Target, an SMI1/KNR4 family protein from Myroides: MKYKFSKYKISNSVLYDIDVEDDDFYPITLLRFSYWTPQIIQQLIDGVLSTKDSDKEYKYQTEGDDLYIYSNDYGVQFFDLNTQKQDADLVLPHDTFIDFLKDFKAFVETNS

Starting minibinder, 67 residues: NKRDLTKQEVHDIKMVRGMFKWILKNPKKATGEQISRAYKAYDRLAKKYPDLAPDIKEVFEKDFLNQ

The two are predicted to dock like this:
Amino acid sequence: MKYKFSKYKISNSVLYDIDVEDDDFYPITLLRFSYWTPQIIQQLIDGVLSTKDSDKEYKYQTEGDDLYIYSNDYGVQFFDLNTQKQDADLVLPHDTFIDFLKDFKAFVETNS
Amino acid sequence: NKRDLTKQEVHDIKMVRGMFKWILKNPKKATGEQISRAYKAYDRLAKKYPDLAPDIKEVFEKDFLNQ
């Protein structure tokens, strides 16, 4: 998965964009609808990691009800809440999504 | 006067940005109607938040409108 981060500022607020090269990964870009700090990104990393080799589940929904994330031992499922489709729009291995989140966390840390 | 944005303001800005980002990524698929709706949404956004309008205009022109 190839992705790109950017930032922009409106008034006192720094905001982030996420872009993906392959449209099959478009659900990742819906993460842009949440407010991100390094701490919140780390909570997602920890949550997803806790479901690997485990019977634990982790659930996260973006503000504005655009994206729902469900993680279990199988992997990480992404649901675009705007499509009215009930199937996952993307499934990623845990490590693939965790690597993405680590890169995003580093970008936010550097650009905040 | 600079201030922090509310969650609703951030969401509204990002929704309109998403419309322009899709148009720019899909120049051969984007219809005149979709482009018109994006510009109308941009105009409504600036009118809804007049104190943010200069910053919104600057960011949108840099990222989308002067392309």

The site combined a hydrophobic strand surface, formed by target Y8, I10 and L15, with nearby F33 and Y35 and two acidic patches, one around D17, D19 and D23, the other at E63 and D66. The binder met it with its N-terminal loop and helices 1 and 3. All structures and outcomes were computed rather than measured, so each verdict on binding is a prediction from a modelled interface.

## Mutant 1: K2->N/R3->Q/K21->R

In the binder's loop, K2 grazed target S11 and N12, and the R3 backbone hydrogen-bonded to both. In helix 1, K21 formed salt bridges with target D17 and D19. The triple mutant was predicted to underperform the starting design, which remained the parent. It could not be placed reliably, and no single substitution could be blamed.

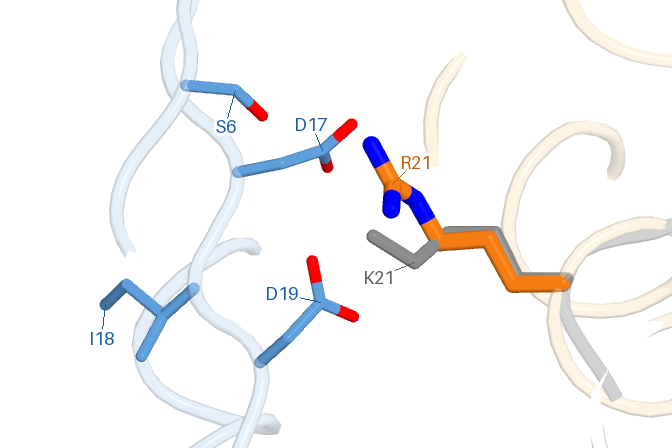
K21->R laid onto the parent's pose, with the old side chain gray, the new one orange, and target S6, D17, I18 and D19 blue. These views use one predicted model apiece and draw its polar contacts as dashes; only those that persist from model to model count as bonds in the text.

## Mutant 2: H11->R

Binder H11, in helix 1, lay against target F33 and hydrogen-bonded to D66. Against the parent, H11->R likely won on predicted binding, and it was carried forward. The arginine formed a salt bridge with target D66 and a hydrogen bond to the G64 backbone, suggesting that a longer, positive side chain suited this acidic loop.

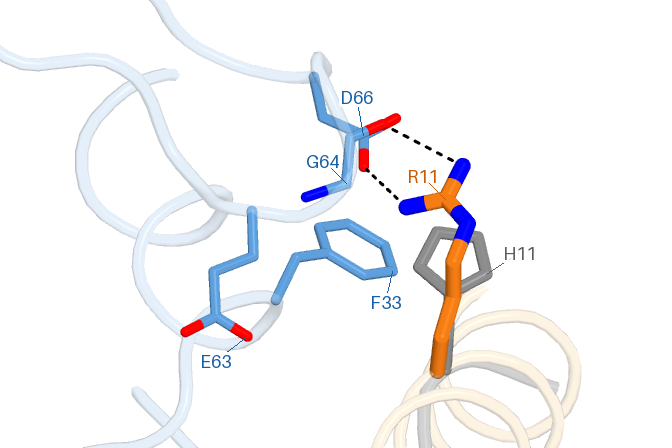
H11->R with target F33, E63, G64 and D66.

## Mutant 3: L5->H

The binder's loop residue L5 rested on target I10 and S13, its backbone hydrogen-bonding to S13. The modelled interface after L5->H was plausibly far less stable. No dependable pose emerged, but a polar ring may have matched the aliphatic target I10 poorly.

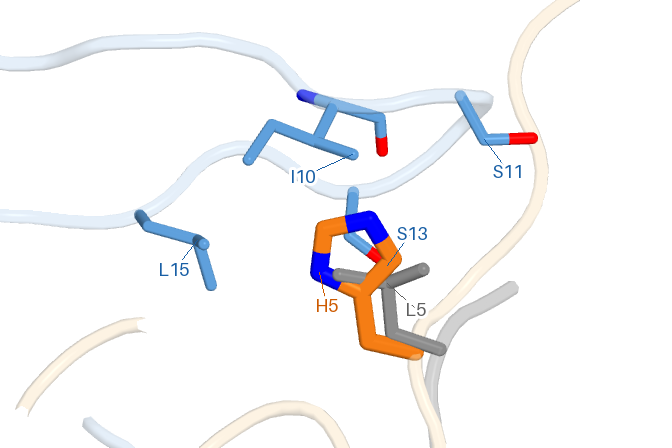
L5->H laid onto the parent's pose, with target I10, S11, S13 and L15.

## Mutant 4: I13->F

From helix 1, binder I13 also contacted target I10. Introduced into the parent, I13->F was a large setback for predicted binding. The binder's position became uncertain, perhaps because there was too little room for an aromatic ring.

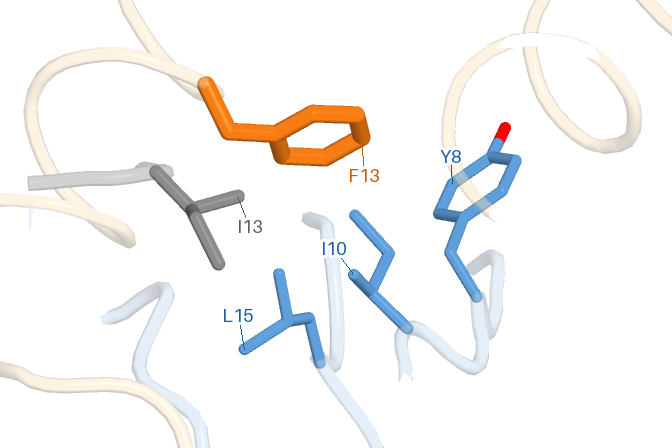
I13->F with target Y8, I10 and L15.

## Mutant 5: K7->E

Binder K7, early in helix 1, formed a salt bridge with target E63. For K7->E, binding was expected to be weaker than the parent's. Its contacts could not be assigned, though reversing the charge presumably turned attraction into repulsion.

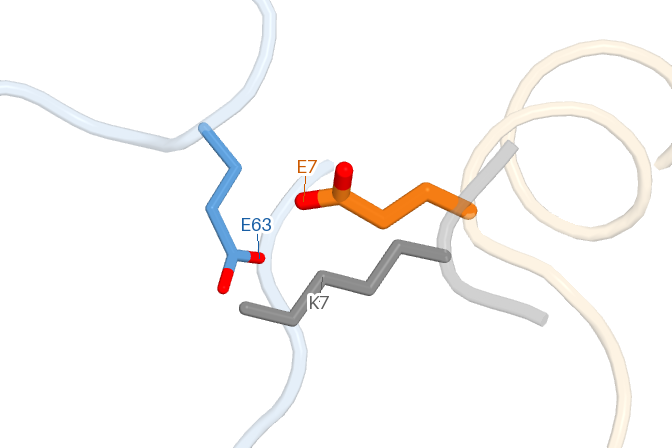
K7->E with target E63.

## Mutant 6: M15->V

Binder M15, in helix 1, leaned on target F33. The binder bearing M15->V was predicted to underperform the parent. Modelling gave no trustworthy arrangement; a short, branched side chain may have met the ring less well than flexible methionine.

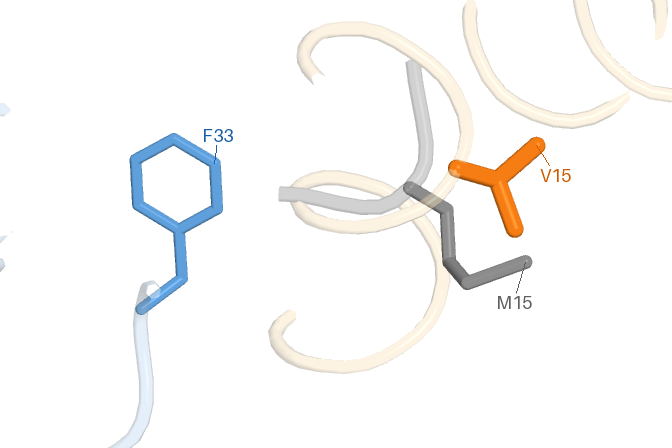
M15->V with target F33.

## Mutant 7: L52->V

Binder L52 reached target I10 from helix 3. Against the parent, L52->V likely lost heavily on predicted binding. The complex was poorly defined, but shortening the side chain could have loosened the hydrophobic packing around target I10.

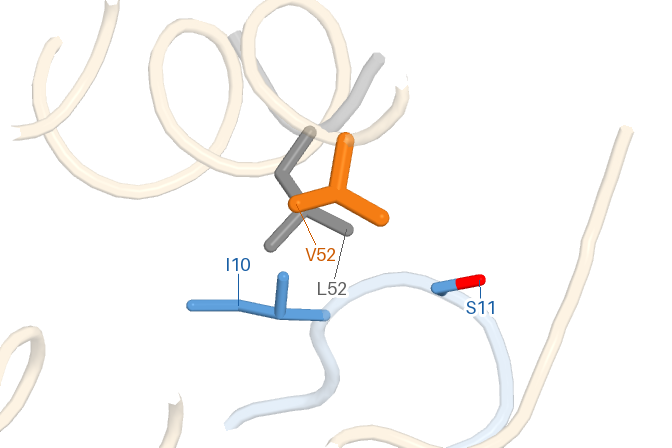
L52->V with target I10 and S11.

## Mutant 8: R3->K/D4->N/V59->A

In the binder's loop, R3 made backbone hydrogen bonds to target S11 and N12, and D4 brushed target N12 and S13. In helix 3, V59 lay on target Y8. The modelled interface after these substitutions was plausibly far less stable. No reliable placement was found. Reduced cover for target Y8 was one possible cause, inseparable from the loop changes.

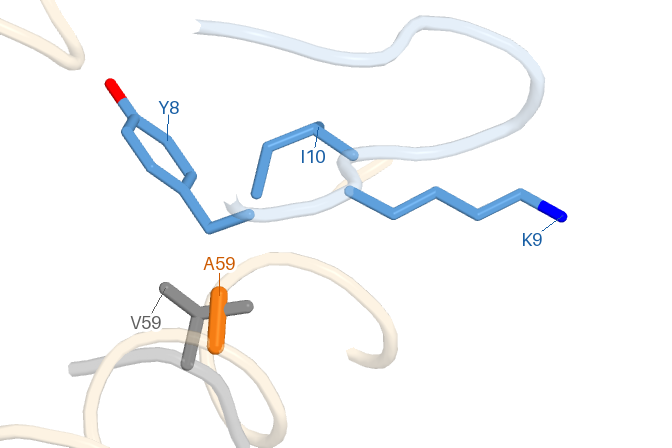
V59->A with target Y8, K9 and I10.

## Mutant 9: I13->V/K14->M/D63->N

In helix 1, binder I13 touched target I10, while K14 contacted target L15, R32 and F33 and hydrogen-bonded to the Y16 and R32 backbones. Binder D63, in helix 3, had no consistent partner. Together, the substitutions improved predicted binding, and this mutant became the parent.

V13 touched target I10 and L15, M14 spread across target Y8, L15, D17, R32 and F33, and N63 met target Y8. Binder R17 left target Y8 and gained a salt bridge to D19, close to the like charge of R32, while binder K21 lost its bridge to target D17. Methionine may have suited the partly hydrophobic surface better than lysine, but its contribution was not isolated.

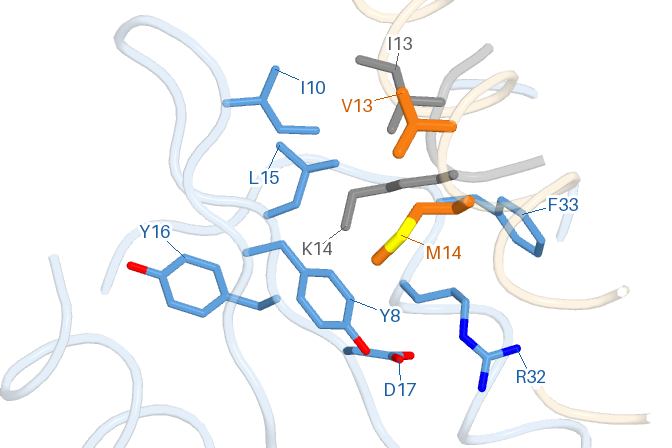
K14->M and I13->V with target Y8, I10, L15, Y16, D17, R32 and F33.

## Mutant 10: M15->I

Binder M15 still rested on target F33. For M15->I, binding was expected to be much weaker than the parent's. Isoleucine kept that contact, but the pose shifted and the binder's loop lost backbone hydrogen bonds to target N12 and S13. As with valine, branching next to the backbone may have fitted this helical position poorly.

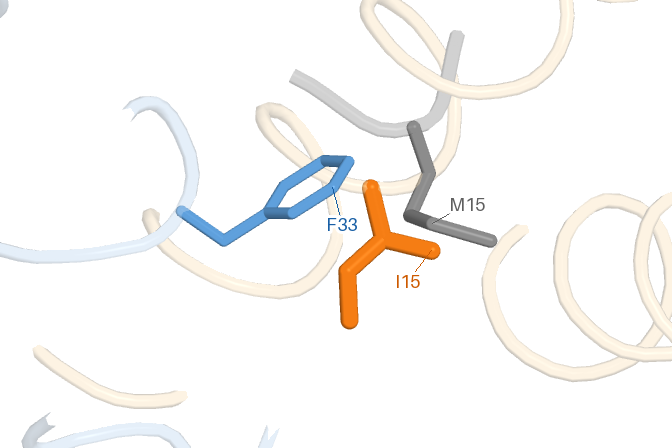
M15->I with target F33.

## Mutant 11: R17->I

Binder R17, in helix 1, formed salt bridges with target D17 and D19 but lay against positively charged R32. The binder bearing R17->I was predicted to outperform the parent by a wide margin, and replaced it.

Isoleucine settled on target Y8, and binder K21 gained a hydrogen bond to the same tyrosine. Binder L5 and R11 added contacts with target L15 and F33, respectively. Hydrophobic packing and relief of repulsion probably outweighed the lost salt bridges.

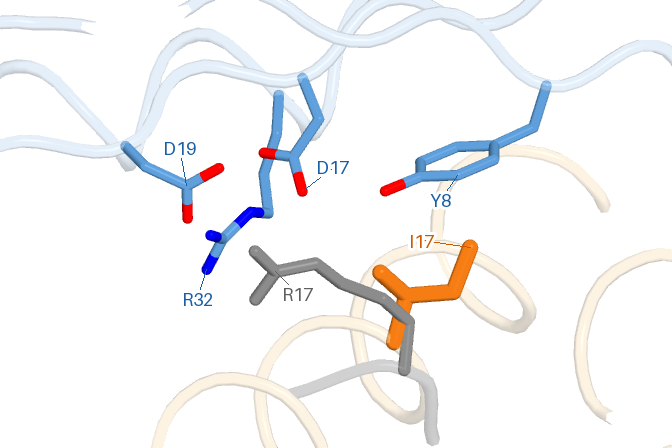
R17->I with target Y8, D17, D19 and R32.

## Mutant 12: R3->E/D4->Y/L5->M

In the binder's loop, R3 hydrogen-bonded to target S11 and N12, D4 skimmed target N12, S13 and Y35, and L5 nestled against target I10, S13 and L15. Against the parent, the combination likely lost on predicted binding.

M5 preserved leucine's contacts and Y4 met target N12, but E3 lost the backbone hydrogen bonds, and binder K25 lost its bonds to target V20 and E21. Looser anchoring may have been responsible, though the substitutions could not be judged separately.

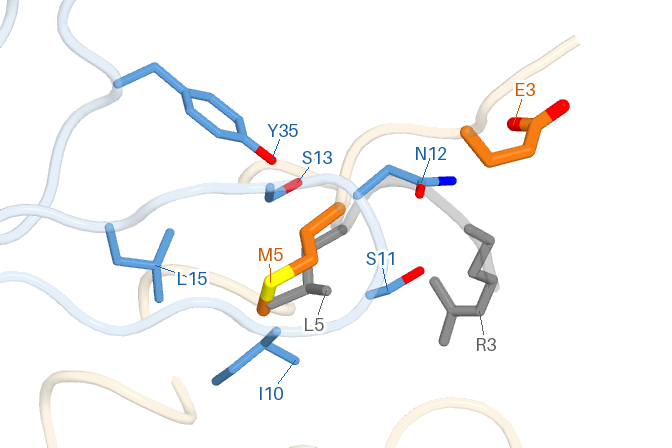
L5->M and R3->E with target I10, S11, N12, S13, L15 and Y35.

## Mutant 13: L5->N

Besides packing against target I10 and L15, binder L5 made backbone hydrogen bonds to target S13 and Y35. The modelled interface after L5->N was plausibly much less stable. Asparagine kept those bonds and added one to the target I10 backbone, but gave up the packing against I10 and L15. A polar bond apparently could not replace that hydrophobic fit.

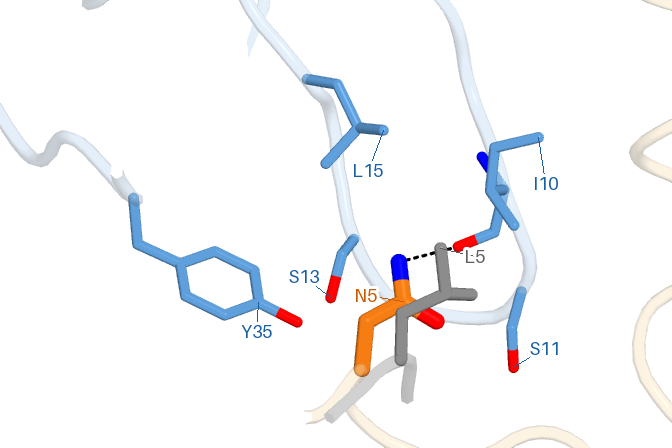
L5->N with target I10, S11, S13, L15 and Y35.

## Mutant 14: G18->S

Binder G18, in helix 1, scarcely reached target R32. Introduced into the parent, G18->S was about neutral for predicted binding and was not kept. Serine made fuller contact with target R32, while binder K25 lost a hydrogen bond to the target E21 backbone. The effects may have been small or offsetting.

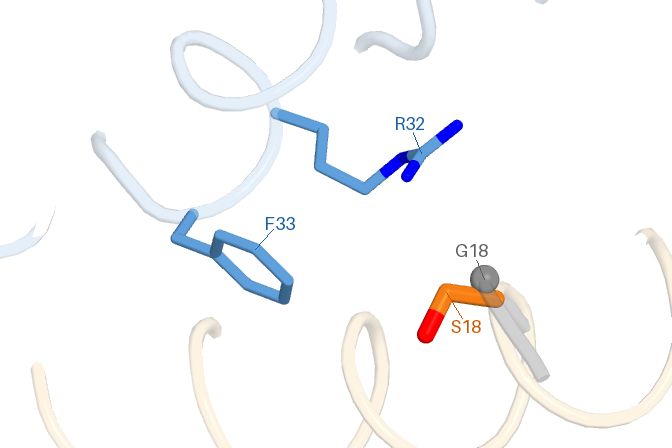
G18->S with target R32 and F33.

## Mutant 15: R3->A

Binder R3 held target S11 and N12 through its backbone. For R3->A, binding was expected to be weaker than the parent's. The loop rearranged: A3 moved against target Y35, D4 hydrogen-bonded to target S11 and S13, and L5 lost its backbone bonds to target S13 and Y35. Arginine may have helped set the loop's shape, although the contacts did not show how.

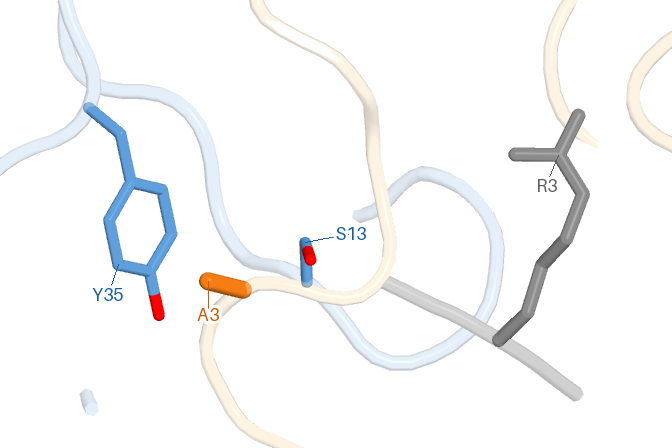
R3->A with the parent laid onto the new pose, beside target S13 and Y35.

## Mutant 16: L5->F/K21->M/F64->L

Binder L5 sat on target I10, S13 and L15. K21 paired with target D17 and D19 and hydrogen-bonded to Y8, which binder F64 touched from helix 3. The binder bearing all three substitutions was predicted to fall far short of the parent. It had no well-defined pose. Crowding in the loop, lost salt bridges or reduced aromatic contact could each have contributed.

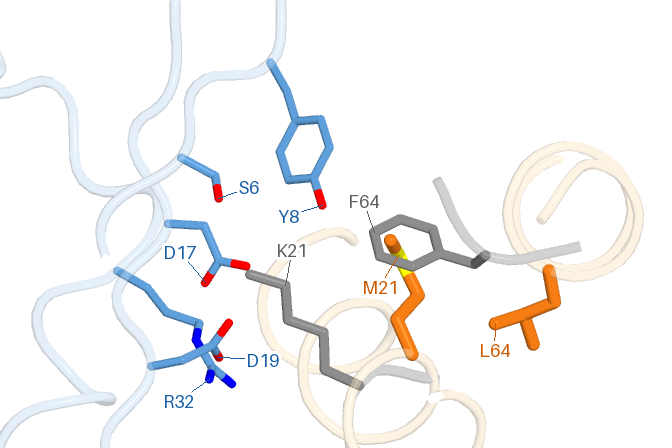
K21->M and F64->L with target S6, Y8, D17, D19 and R32.

## What the predictions favored

The best design was mutant 11, which carried H11->R/I13->V/K14->M/R17->I/D63->N. Its interface was modelled with confidence, and its predicted binding was far better than the starting design's.

Final sequence: NKRDLTKQEVRDVMMVIGMFKWILKNPKKATGEQISRAYKAYDRLAKKYPDLAPDIKEVFEKNFLNQ

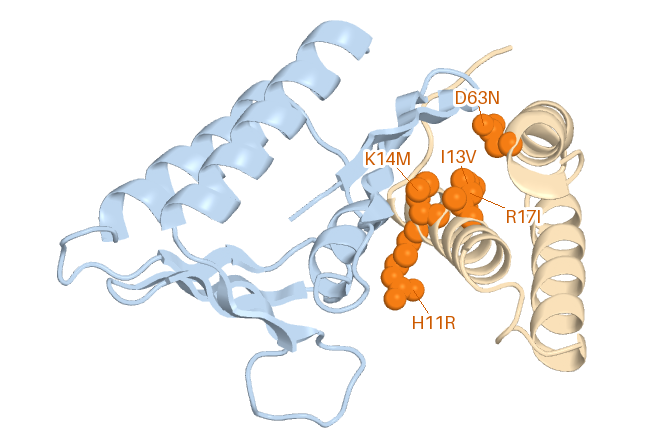
The final complex, with the target pale blue, the binder pale orange and the side chains that differ from the start as orange spheres.

The predictions favored a closely fitted hydrophobic center. Binder L5, V13, L52 and I56 surrounded target I10; binder M14, I17, V59 and F64 covered target Y8; and binder V10 touched target L15 and Y35. Leucine was preferred at binder positions 5 and 52, a modest aliphatic side chain at 13, and unbranched methionine at 15, against target F33. At 17, isoleucine was much preferred to an arginine lying beside target R32.

Around this center, the predictions favored positive side chains facing acids: binder K7 with target E63, R11 with D66, K21 with D17 and D19, and K25 with D23. They also favored keeping binder R3 and the loop's backbone hydrogen bonds. The binder changes they argued against were polar residues at 5, negative charge at 7, aromatic bulk at 13, beta-branching at 15 and a shorter side chain at 52.